# Designing a nanobody against an Aminobacter DUF4279 domain

Target, the DUF4279 domain-containing protein from Aminobacter: MRGISDTYVGHIHSRVSLTVRGDFDPKEITSLLGCEPKVAWKKGENVRISEKLTPTKSKTGHWHISVEAAEDIEHAIVALFDKLLPDVDWLALADRCTVQVSCGLWLSGYNQGFNLGKETLKLLSQRRISIDFDIYHDELLA

Starting nanobody, numbered sequentially along the chain: EVQLVESGGGLVQAGGSLRLSCVASGITISRLPMAWYRQPPGNERDWVATINGDRTNYADSVKGRFTVSRDNAKNTLYLQMNSLEPEDTATYYCWDFFRRIWGQGTLVTVSS

Folding the sequences together gives this model.
């Protein structure tokens, strides 16, 4: 008897993040978005990496949250925005700050892909949010 | 032209209360994210409180003592400050986050 997993070739793992950058107190971004950040700092503060302070001084303020997903990047993007207040004035925020969604993708197969449907693309574009990809591939698993 | 004008600062003894006002002109603030900041003598401006719609958030140092509110009919933001401590001595500013507008500030001095 064989399990369903025997028919799969590789897996996609993703981390989807929302980052707001600009000259602000991060507590204001928390108040505007209704969500506590995973990482945040003011312009000129020491940068945090994995919750540890570094000696590097930031050139811009930073506010960051993330969501992990095993297979479905679109559900991760929706889950990310579900953490936030439903009536955020995204256009006003985008005029004041840089707002970006970032996707880390871990591809384990030689011929792996992902989908961003029309509704996900509309969600980002209506909010003036760019999306960035950082894609990792392990040829030894192909 | 958009302006924010703070008032209501003054000298008060520790344990006392003050209410600060910030009158806005050139914009309607009824739904806008607005904040109070303060600048202690010789220090940087620190965030005090934010109001966003009906949501309010406070710095830990003022929770339970300060209340931010607004009066839409008067286009005015308030900061009610109770149980004042000498550490609350500062110039208080109201702030419009999206338009990046500060008021001129109002001085609060809390004596022992």
């Amino acid at each position: 008897m064989r399990g369903i997993s025997d028919t799969y070739v590789g897996h996609i793992h993703s981390r989807v993040s929302l980052t707001v950058r600009g000259d602000f107190d991060p507590k204001e971004i928390t108040s505007l978005l209704g969500c506590e950040p995973k990482v945040a700092w003011k312009k000129g503060e020491n940068v945090r990496i994995s919750e540890k302070l570094t000696p590097t001084k930031s050139k811009t303020g930073h506010w960051h949250i993330s969501v992990e997903a095993a297979e479905d990047i679109e559900h991760a993007i929706v889950a990310l925005f579900d953490k936030l207040l439903p009536d955020v004035d995204w256009l006003a925020l985008a005029d004041r700050c840089t707002v970006q969604v970032s996707c880390g993708l871990w591809l384990s197969g030689y011929n792996q892909g992902f989908n961003l449907g029309k509704e996900t693309l509309k969600l980002l574009s209506q909010r003036r949010i760019s999306i960035d990809f950082d894609i990792y591939h392990d040829e030894l698993l192909a | 032209e958009v302006q924010l004008v703070e008032s209501g600062g003054g000298l008060v003894q520790a344990g006392g209360s003050l209410r600060l006002s910030c009158v806005a002109s050139g914009i309607t603030i009824s739904r806008l994210p607005m904040a109070w900041y303060r600048q202690p003598p010789g220090n940087e401006r620190d965030w005090v409180a934010t109001i966003n719609g009906d949501r309010t958030n406070y710095a830990d140092s003022v929770k339970g003592r300060f209340t931010v509110s607004r009066d839409n009919a008067k286009n005015t933001l308030y900061l009610q400050m109770n149980s004042l401590e000498p550490e609350d001595t500062a110039t208080y500013y109201c702030w419009d986050f999206f338009r990046r507008i500060w008021g001129q500030g109002t001085l609060v001095t809390v004596s022992s």

Every structure and every binding outcome described here was computed, not measured in a laboratory.

## CDR3 and its neighbors at Leu32 and Arg96

The starting nanobody was the first reference, to be replaced only by a mutant that surpassed it. The first mutant carried P33I + F97Q + F98I. Pro33, in CDR1, had packed on the target's Leu32. In CDR3, Phe97 had packed on the target's Glu28, Leu32 and Arg96, with a backbone hydrogen bond to Arg96, and Phe98 had covered the target's Leu32, Ala92 and Leu93. The mutant underperformed the reference in silico, and its binding pose could not be modelled with confidence. One likely reason is that Gln97 put a polar amide where an aromatic ring had packed.

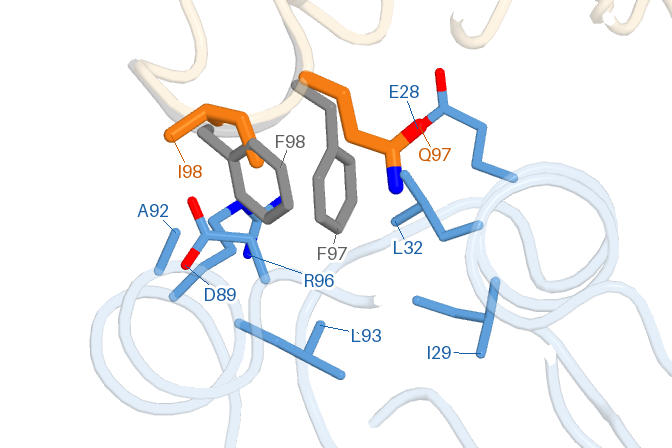
F97Q and F98I, with old side chains gray, new ones orange, and target residues including Leu32, Leu93 and Arg96 blue. Here and below, any dashes link polar atoms that lie close in one sampled model; the text counts only contacts that most of the models share.

The second mutant, from the same reference, combined W95R + F98W + R100E, all in CDR3. Trp95 had hydrogen-bonded to the target's Glu28, and Phe98 had packed on Leu32, Ala92 and Leu93. Arg100 had packed on the target's Arg96 and bonded to its backbone, despite the like charges. Predicted affinity fell, with no dependable placement of the new side chains. Trp98 is larger than Phe98 and may have been too bulky for its site, though the three changes were not separated.

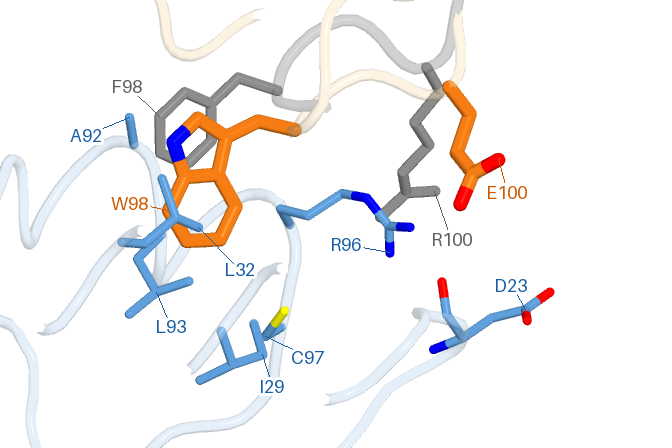
F98W and R100E beside the target's Leu32, Ala92, Leu93 and Arg96.

Next came R55V + W95K + F97Y. Arg55, in CDR2, had packed on the target's Leu85; Trp95 had its hydrogen bond to Glu28, and Phe97 its packing on Glu28, Leu32 and Arg96. The combination was predicted to impair binding, again without a trustworthy pose, and the reference stood. Lys95 offered a charge opposite to that of Glu28 but gave up a large aromatic side chain, which may have been a poor exchange.

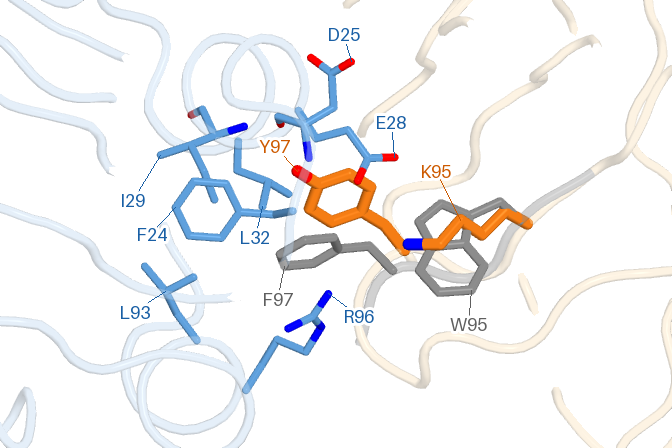
W95K and F97Y near the target's Glu28, Leu32 and Arg96.

## CDR2 and CDR3 around Ser31 and Arg96

The fourth mutant carried N52M + F97I + R100D. The side chain of Asn52, in CDR2, had hydrogen-bonded to the backbone of the target's Ser31. Phe97 had packed on Glu28, Leu32 and Arg96, and Arg100 had held Arg96 through packing and a bond to its backbone. Predicted binding was reduced, and the interface could not be placed reliably. Met52 lacks the amide that Asn52 had used for its hydrogen bond, a plausible contributor.

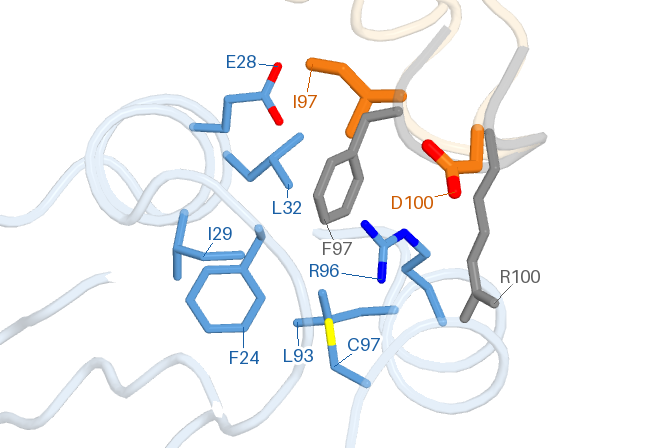
F97I and R100D near the target's Glu28, Leu32 and Arg96.

N57T + F97L + R100D followed. Asn57, in CDR2, had hydrogen-bonded to the target's Ser31, while Phe97 and Arg100 had met Arg96 as before. This mutant also underperformed the reference in silico, and the model settled on no clear pose. Leu97 stayed hydrophobic but lost the aromatic ring, which may have weakened the packing; the other two changes could equally have contributed.

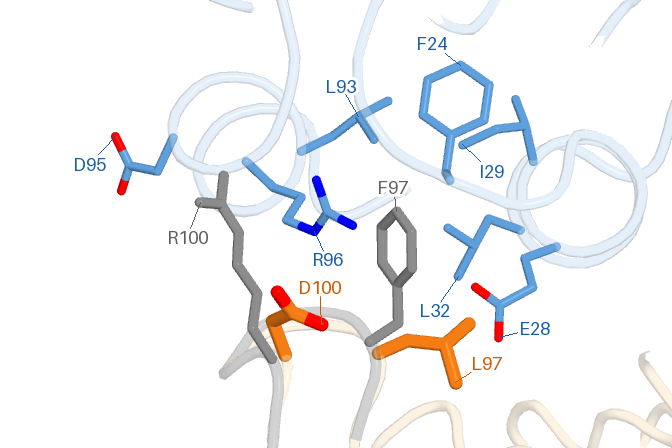
F97L and R100D near the target's Leu32, Leu93 and Arg96.

The sixth mutant joined N52S + R55F + W95K. The residues replaced had bonded to the backbone of the target's Ser31 (Asn52), packed on Leu85 (Arg55) and hydrogen-bonded to Glu28 (Trp95). Predicted affinity fell, and no new contacts could be assigned with confidence. Ser52 is polar like Asn52 but shorter, so it may not have reached Ser31 as well.

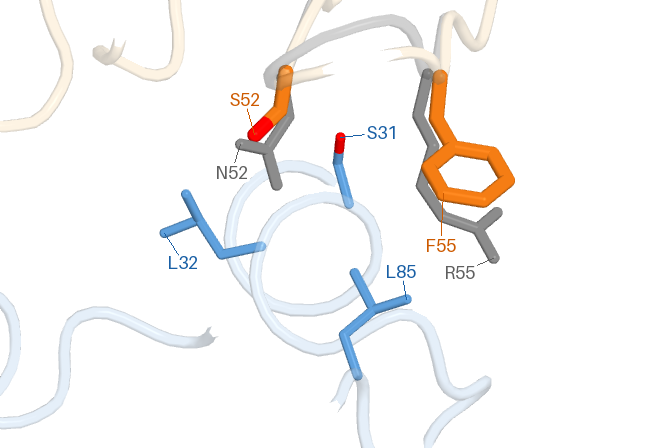
N52S and R55F near the target's Ser31, Leu32 and Leu85.

## Around Glu28 and the Leu32–Leu93 surface

The reference was still the starting nanobody when A35S + N57L + F98M was tried. Ala35, in CDR1, had made only marginal contact with the target's Glu28; Asn57 had hydrogen-bonded to Ser31, and Phe98 had packed on Leu32, Ala92 and Leu93. The mutant outperformed the reference in silico by a wide margin, and all three substitutions were carried forward. In the new model Ser35 hydrogen-bonded to Glu28, Leu57 packed on the target's Lys27, Thr30 and Ser31, and Met98 kept all three of Phe98's neighbors. Phe97 also gained packing on the target's Cys97. Ser35's hydroxyl, a polar partner for charged Glu28, probably helped, but no single change can be given the credit.

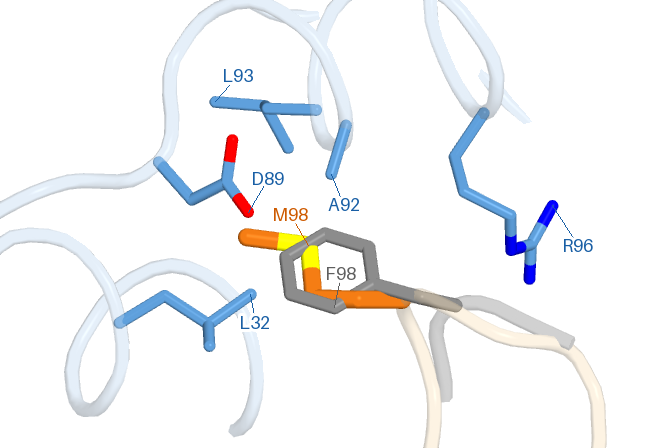
F98M against the target's Leu32, Ala92, Leu93 and Arg96.

From this new reference came R55S + M98F + R100D. Arg55 had packed on the target's Leu85, Met98 on Leu32, Ala92 and Leu93, and Arg100 on Arg96, still with like charges close together. Predicted affinity fell sharply, and the pose became uncertain. Asp100 brought a charge opposite to that of Arg96, yet it is much shorter than arginine, and lost packing may have outweighed the attraction.

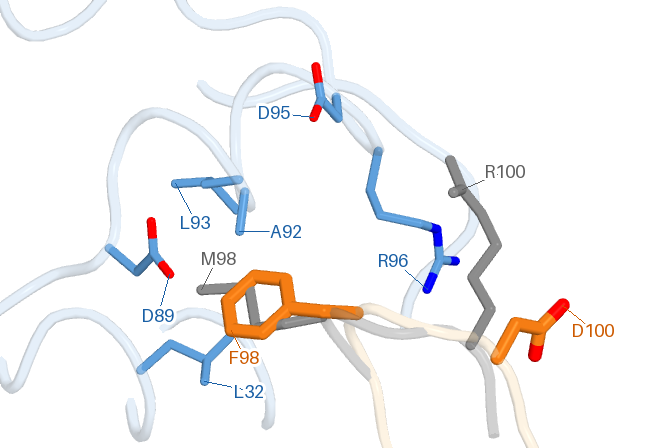
M98F and R100D near the target's Leu32, Leu93 and Arg96.

P33E + S35H + N52G was made from the same reference. Pro33 had packed on the target's Leu32, Ser35 had hydrogen-bonded to Glu28, and Asn52 had bonded to the backbone of both Ser31 and Leu32. The mutant was predicted to impair binding severely, with no pose to rely on. Glu33 would have set a charge against hydrophobic Leu32, one likely cost among several.

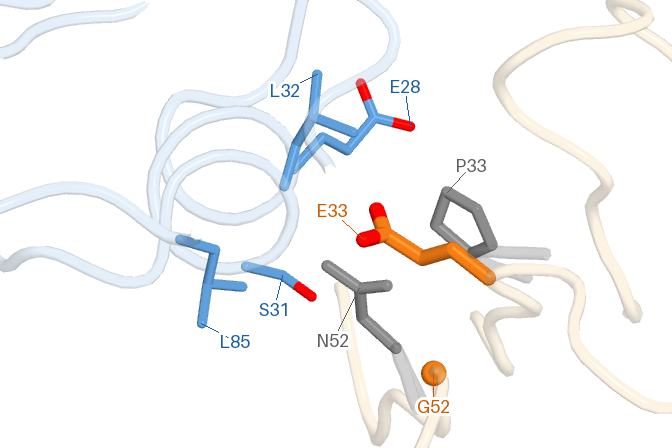
P33E and N52G near the target's Glu28, Ser31 and Leu32.

The tenth mutant carried S35A + M98F + R100N. Ser35 had its hydrogen bond to the target's Glu28, Met98 its packing on Leu32, Ala92 and Leu93, and Arg100 its packing on Arg96. Predicted binding was greatly reduced, and the interface could not be modelled confidently. Ala35 cannot form the side-chain hydrogen bond that Ser35 had made, which may explain part of the drop.

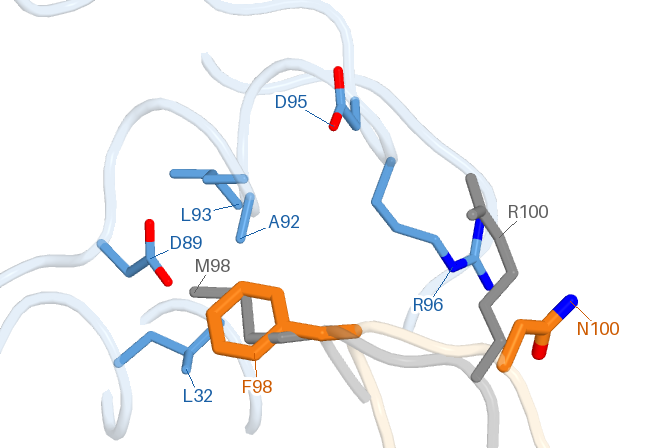
M98F and R100N near the target's Leu32, Leu93 and Arg96.

## From the Leu85 edge to the Arg96 side

R55P + L57F + F97Y came next. Arg55 had packed on the target's Leu85, and Leu57 on Lys27, Thr30 and Ser31. Phe97 had packed on the target's Phe24, Glu28, Ile29, Leu32, Arg96 and Cys97, besides its backbone bond to Arg96. The mutant underperformed the reference in silico by a large margin. Here the model did give a pose, but a shifted one. Pro55 had no lasting contact, Phe57 kept Thr30 and Ser31 but not Lys27, and Tyr97 hydrogen-bonded to Glu28 while packing only on Leu32. Tyr37 and Thr50 gained hydrogen bonds to the target's Arg96 and Ser31, but Ser35 lost its bond to Glu28, and the binder's Glu44 came near like-charged Asp23. The added hydroxyl of Tyr97 may have suited the hydrophobic surroundings of Phe97 poorly.

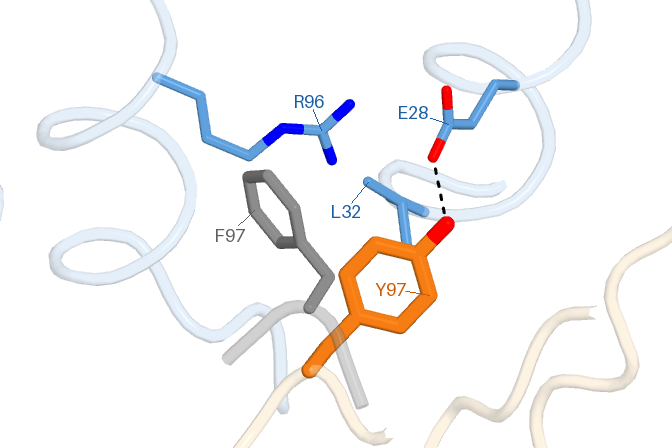
F97Y beside the target's Glu28, Leu32 and Arg96, with the old binder laid onto the new pose.

T50D + R55Q + R100L altered three residues that had packed on the target's Ser31 (Thr50), Leu85 (Arg55) and Arg96 (Arg100). Predicted affinity dropped steeply, and the pose was unclear. Leu100 removed a like charge from beside Arg96, so easing that repulsion was not enough to offset the other effects; its smaller side chain may have packed less well.

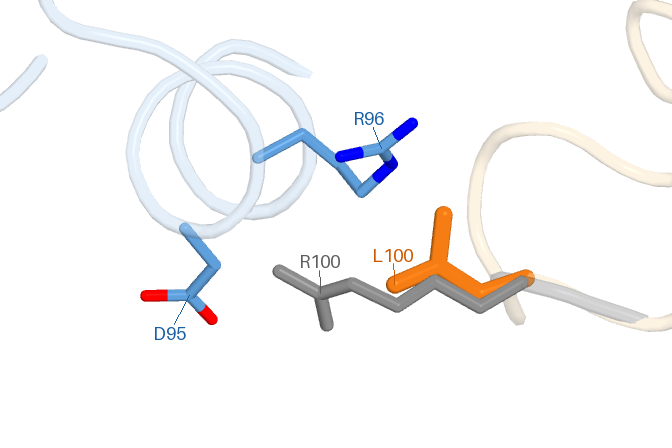
R100L near the target's Asp95 and Arg96.

With the reference unchanged, P33T + F97W + M98E was tested. Pro33 had packed on the target's Leu32, Phe97 on its broad group from Phe24 to Cys97, and Met98 on Leu32, Ala92 and Leu93. Predicted binding was far weaker, and no confident interface emerged. Glu98 would have placed a charge on a largely hydrophobic patch, a probable penalty.

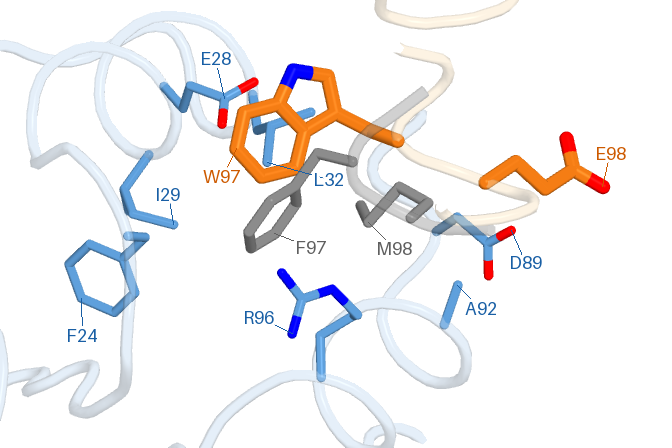
F97W and M98E near the target's Phe24, Glu28, Leu32 and Ala92.

## CDR1 and CDR3 across Glu28 and Leu32

The next mutant combined P33L + R55G + M98F. Pro33 had packed on the target's Leu32, Arg55 on Leu85, and Met98 on Leu32, Ala92 and Leu93. It was predicted to improve binding, and it became the new reference with all three substitutions. Leu33 packed on both Glu28 and Leu32, and Phe98 added Arg96 to Met98's three neighbors. Gly55 made no stable contact. There were losses too: Asn52's bond to the Leu32 backbone, and Phe97's packing on Leu32 and Cys97. Greater hydrophobic contact from Leu33 and Phe98 may have outweighed them. Phe98 had also been present in two mutants that fell sharply, so their other substitutions were probably more to blame.

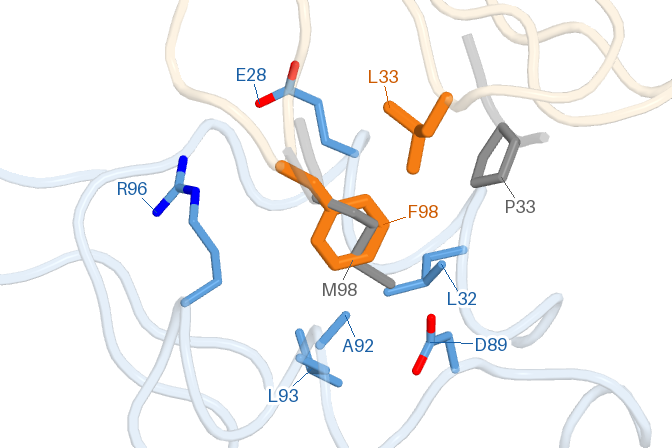
P33L and M98F near the target's Glu28, Leu32, Leu93 and Arg96.

N52I + W95F + F97V was built on that reference. Asn52 had packed on the target's Ser31 and bonded to its backbone, Trp95 had hydrogen-bonded to Glu28, and Phe97 had packed on Phe24, Glu28, Ile29 and Arg96. Predicted affinity fell heavily, and the model offered no reliable pose. Phe95 kept an aromatic ring but could not replace the side-chain hydrogen bond of Trp95, one possible cause.

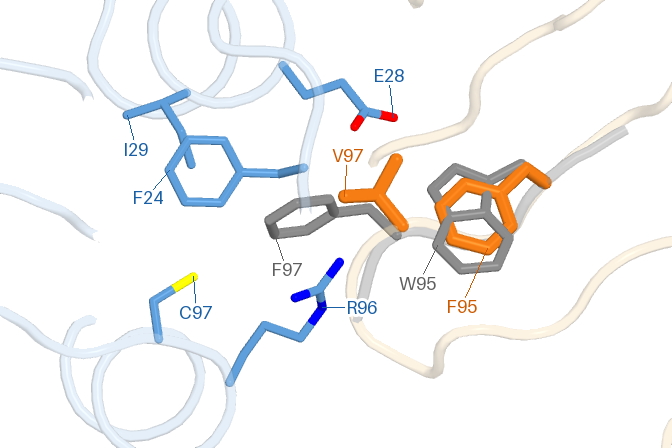
W95F and F97V near the target's Phe24, Glu28, Ile29 and Arg96.

The last mutant carried L33P + F97M + R100Y. Leu33 had packed on the target's Glu28 and Leu32, and Phe97 on Phe24, Glu28, Ile29 and Arg96. Arg100 had formed a salt bridge with the target's Asp23 while packing on Arg96. The mutant underperformed the reference in silico by a wide margin, without a confident pose. Tyr100 is uncharged and could not keep the salt bridge, which may have mattered.

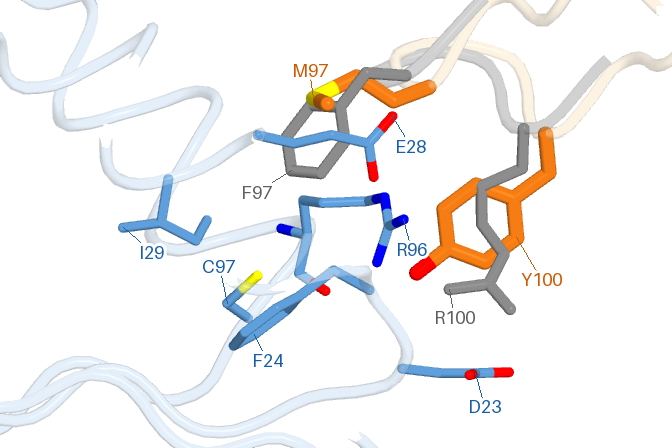
F97M and R100Y near the target's Asp23, Phe24, Glu28 and Arg96.

## The whole complex

The best design overall was therefore the P33L + R55G + M98F mutant. It differed from the starting nanobody by P33L, A35S, R55G and N57L, with Phe98 restored, and its predicted affinity was far higher.

Final design: EVQLVESGGGLVQAGGSLRLSCVASGITISRLLMSWYRQPPGNERDWVATINGDGTLYADSVKGRFTVSRDNAKNTLYLQMNSLEPEDTATYYCWDFFRRIWGQGTLVTVSS

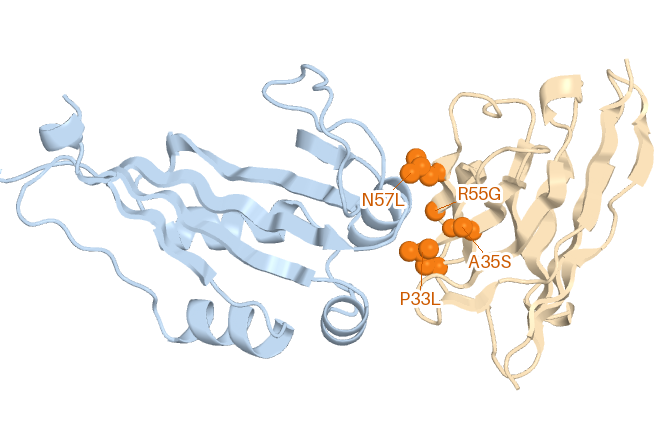
The whole complex, with the target pale blue, the binder pale orange, and the side chains that differ from the start as orange spheres.

## What this target wants from a binder

The predictions favor a hydrophobic center bordered by specific polar contacts. Position 97 appears to want phenylalanine: Gln, Tyr, Ile, Leu, Trp, Val and Met all appeared there in mutants that fell, though never alone. Position 98 wants an uncharged, hydrophobic side chain against the target's Leu32, Ala92 and Leu93. Phe and Met both served in successful designs, while Ile, Trp and Glu appeared only in weaker ones. Leucine at 33 and 57 suited the best design, extending contact over Glu28 and Leu32, and over Lys27 and Thr30.

Around that center, small, polar Ser35 and aromatic Trp95 and Tyr37 hydrogen-bond to the target's Glu28, and Asn52 bonds to the backbone of Ser31. Arg100 is best kept for its salt bridge with Asp23 and its packing on Arg96; acidic, neutral polar, aliphatic and aromatic replacements all came in mutants that fell. Trp47 and Asp46, never varied, add packing on Asp25 and Lys27 and a salt bridge with Lys42.

Position 55 looks tolerant, since the best design has glycine there and no lasting contact. The predictions advise against charge at 33 or 98, and against trading Asn52 or Trp95 for the alternatives tried. Because substitutions were always made in threes, these remain leanings, not isolated effects.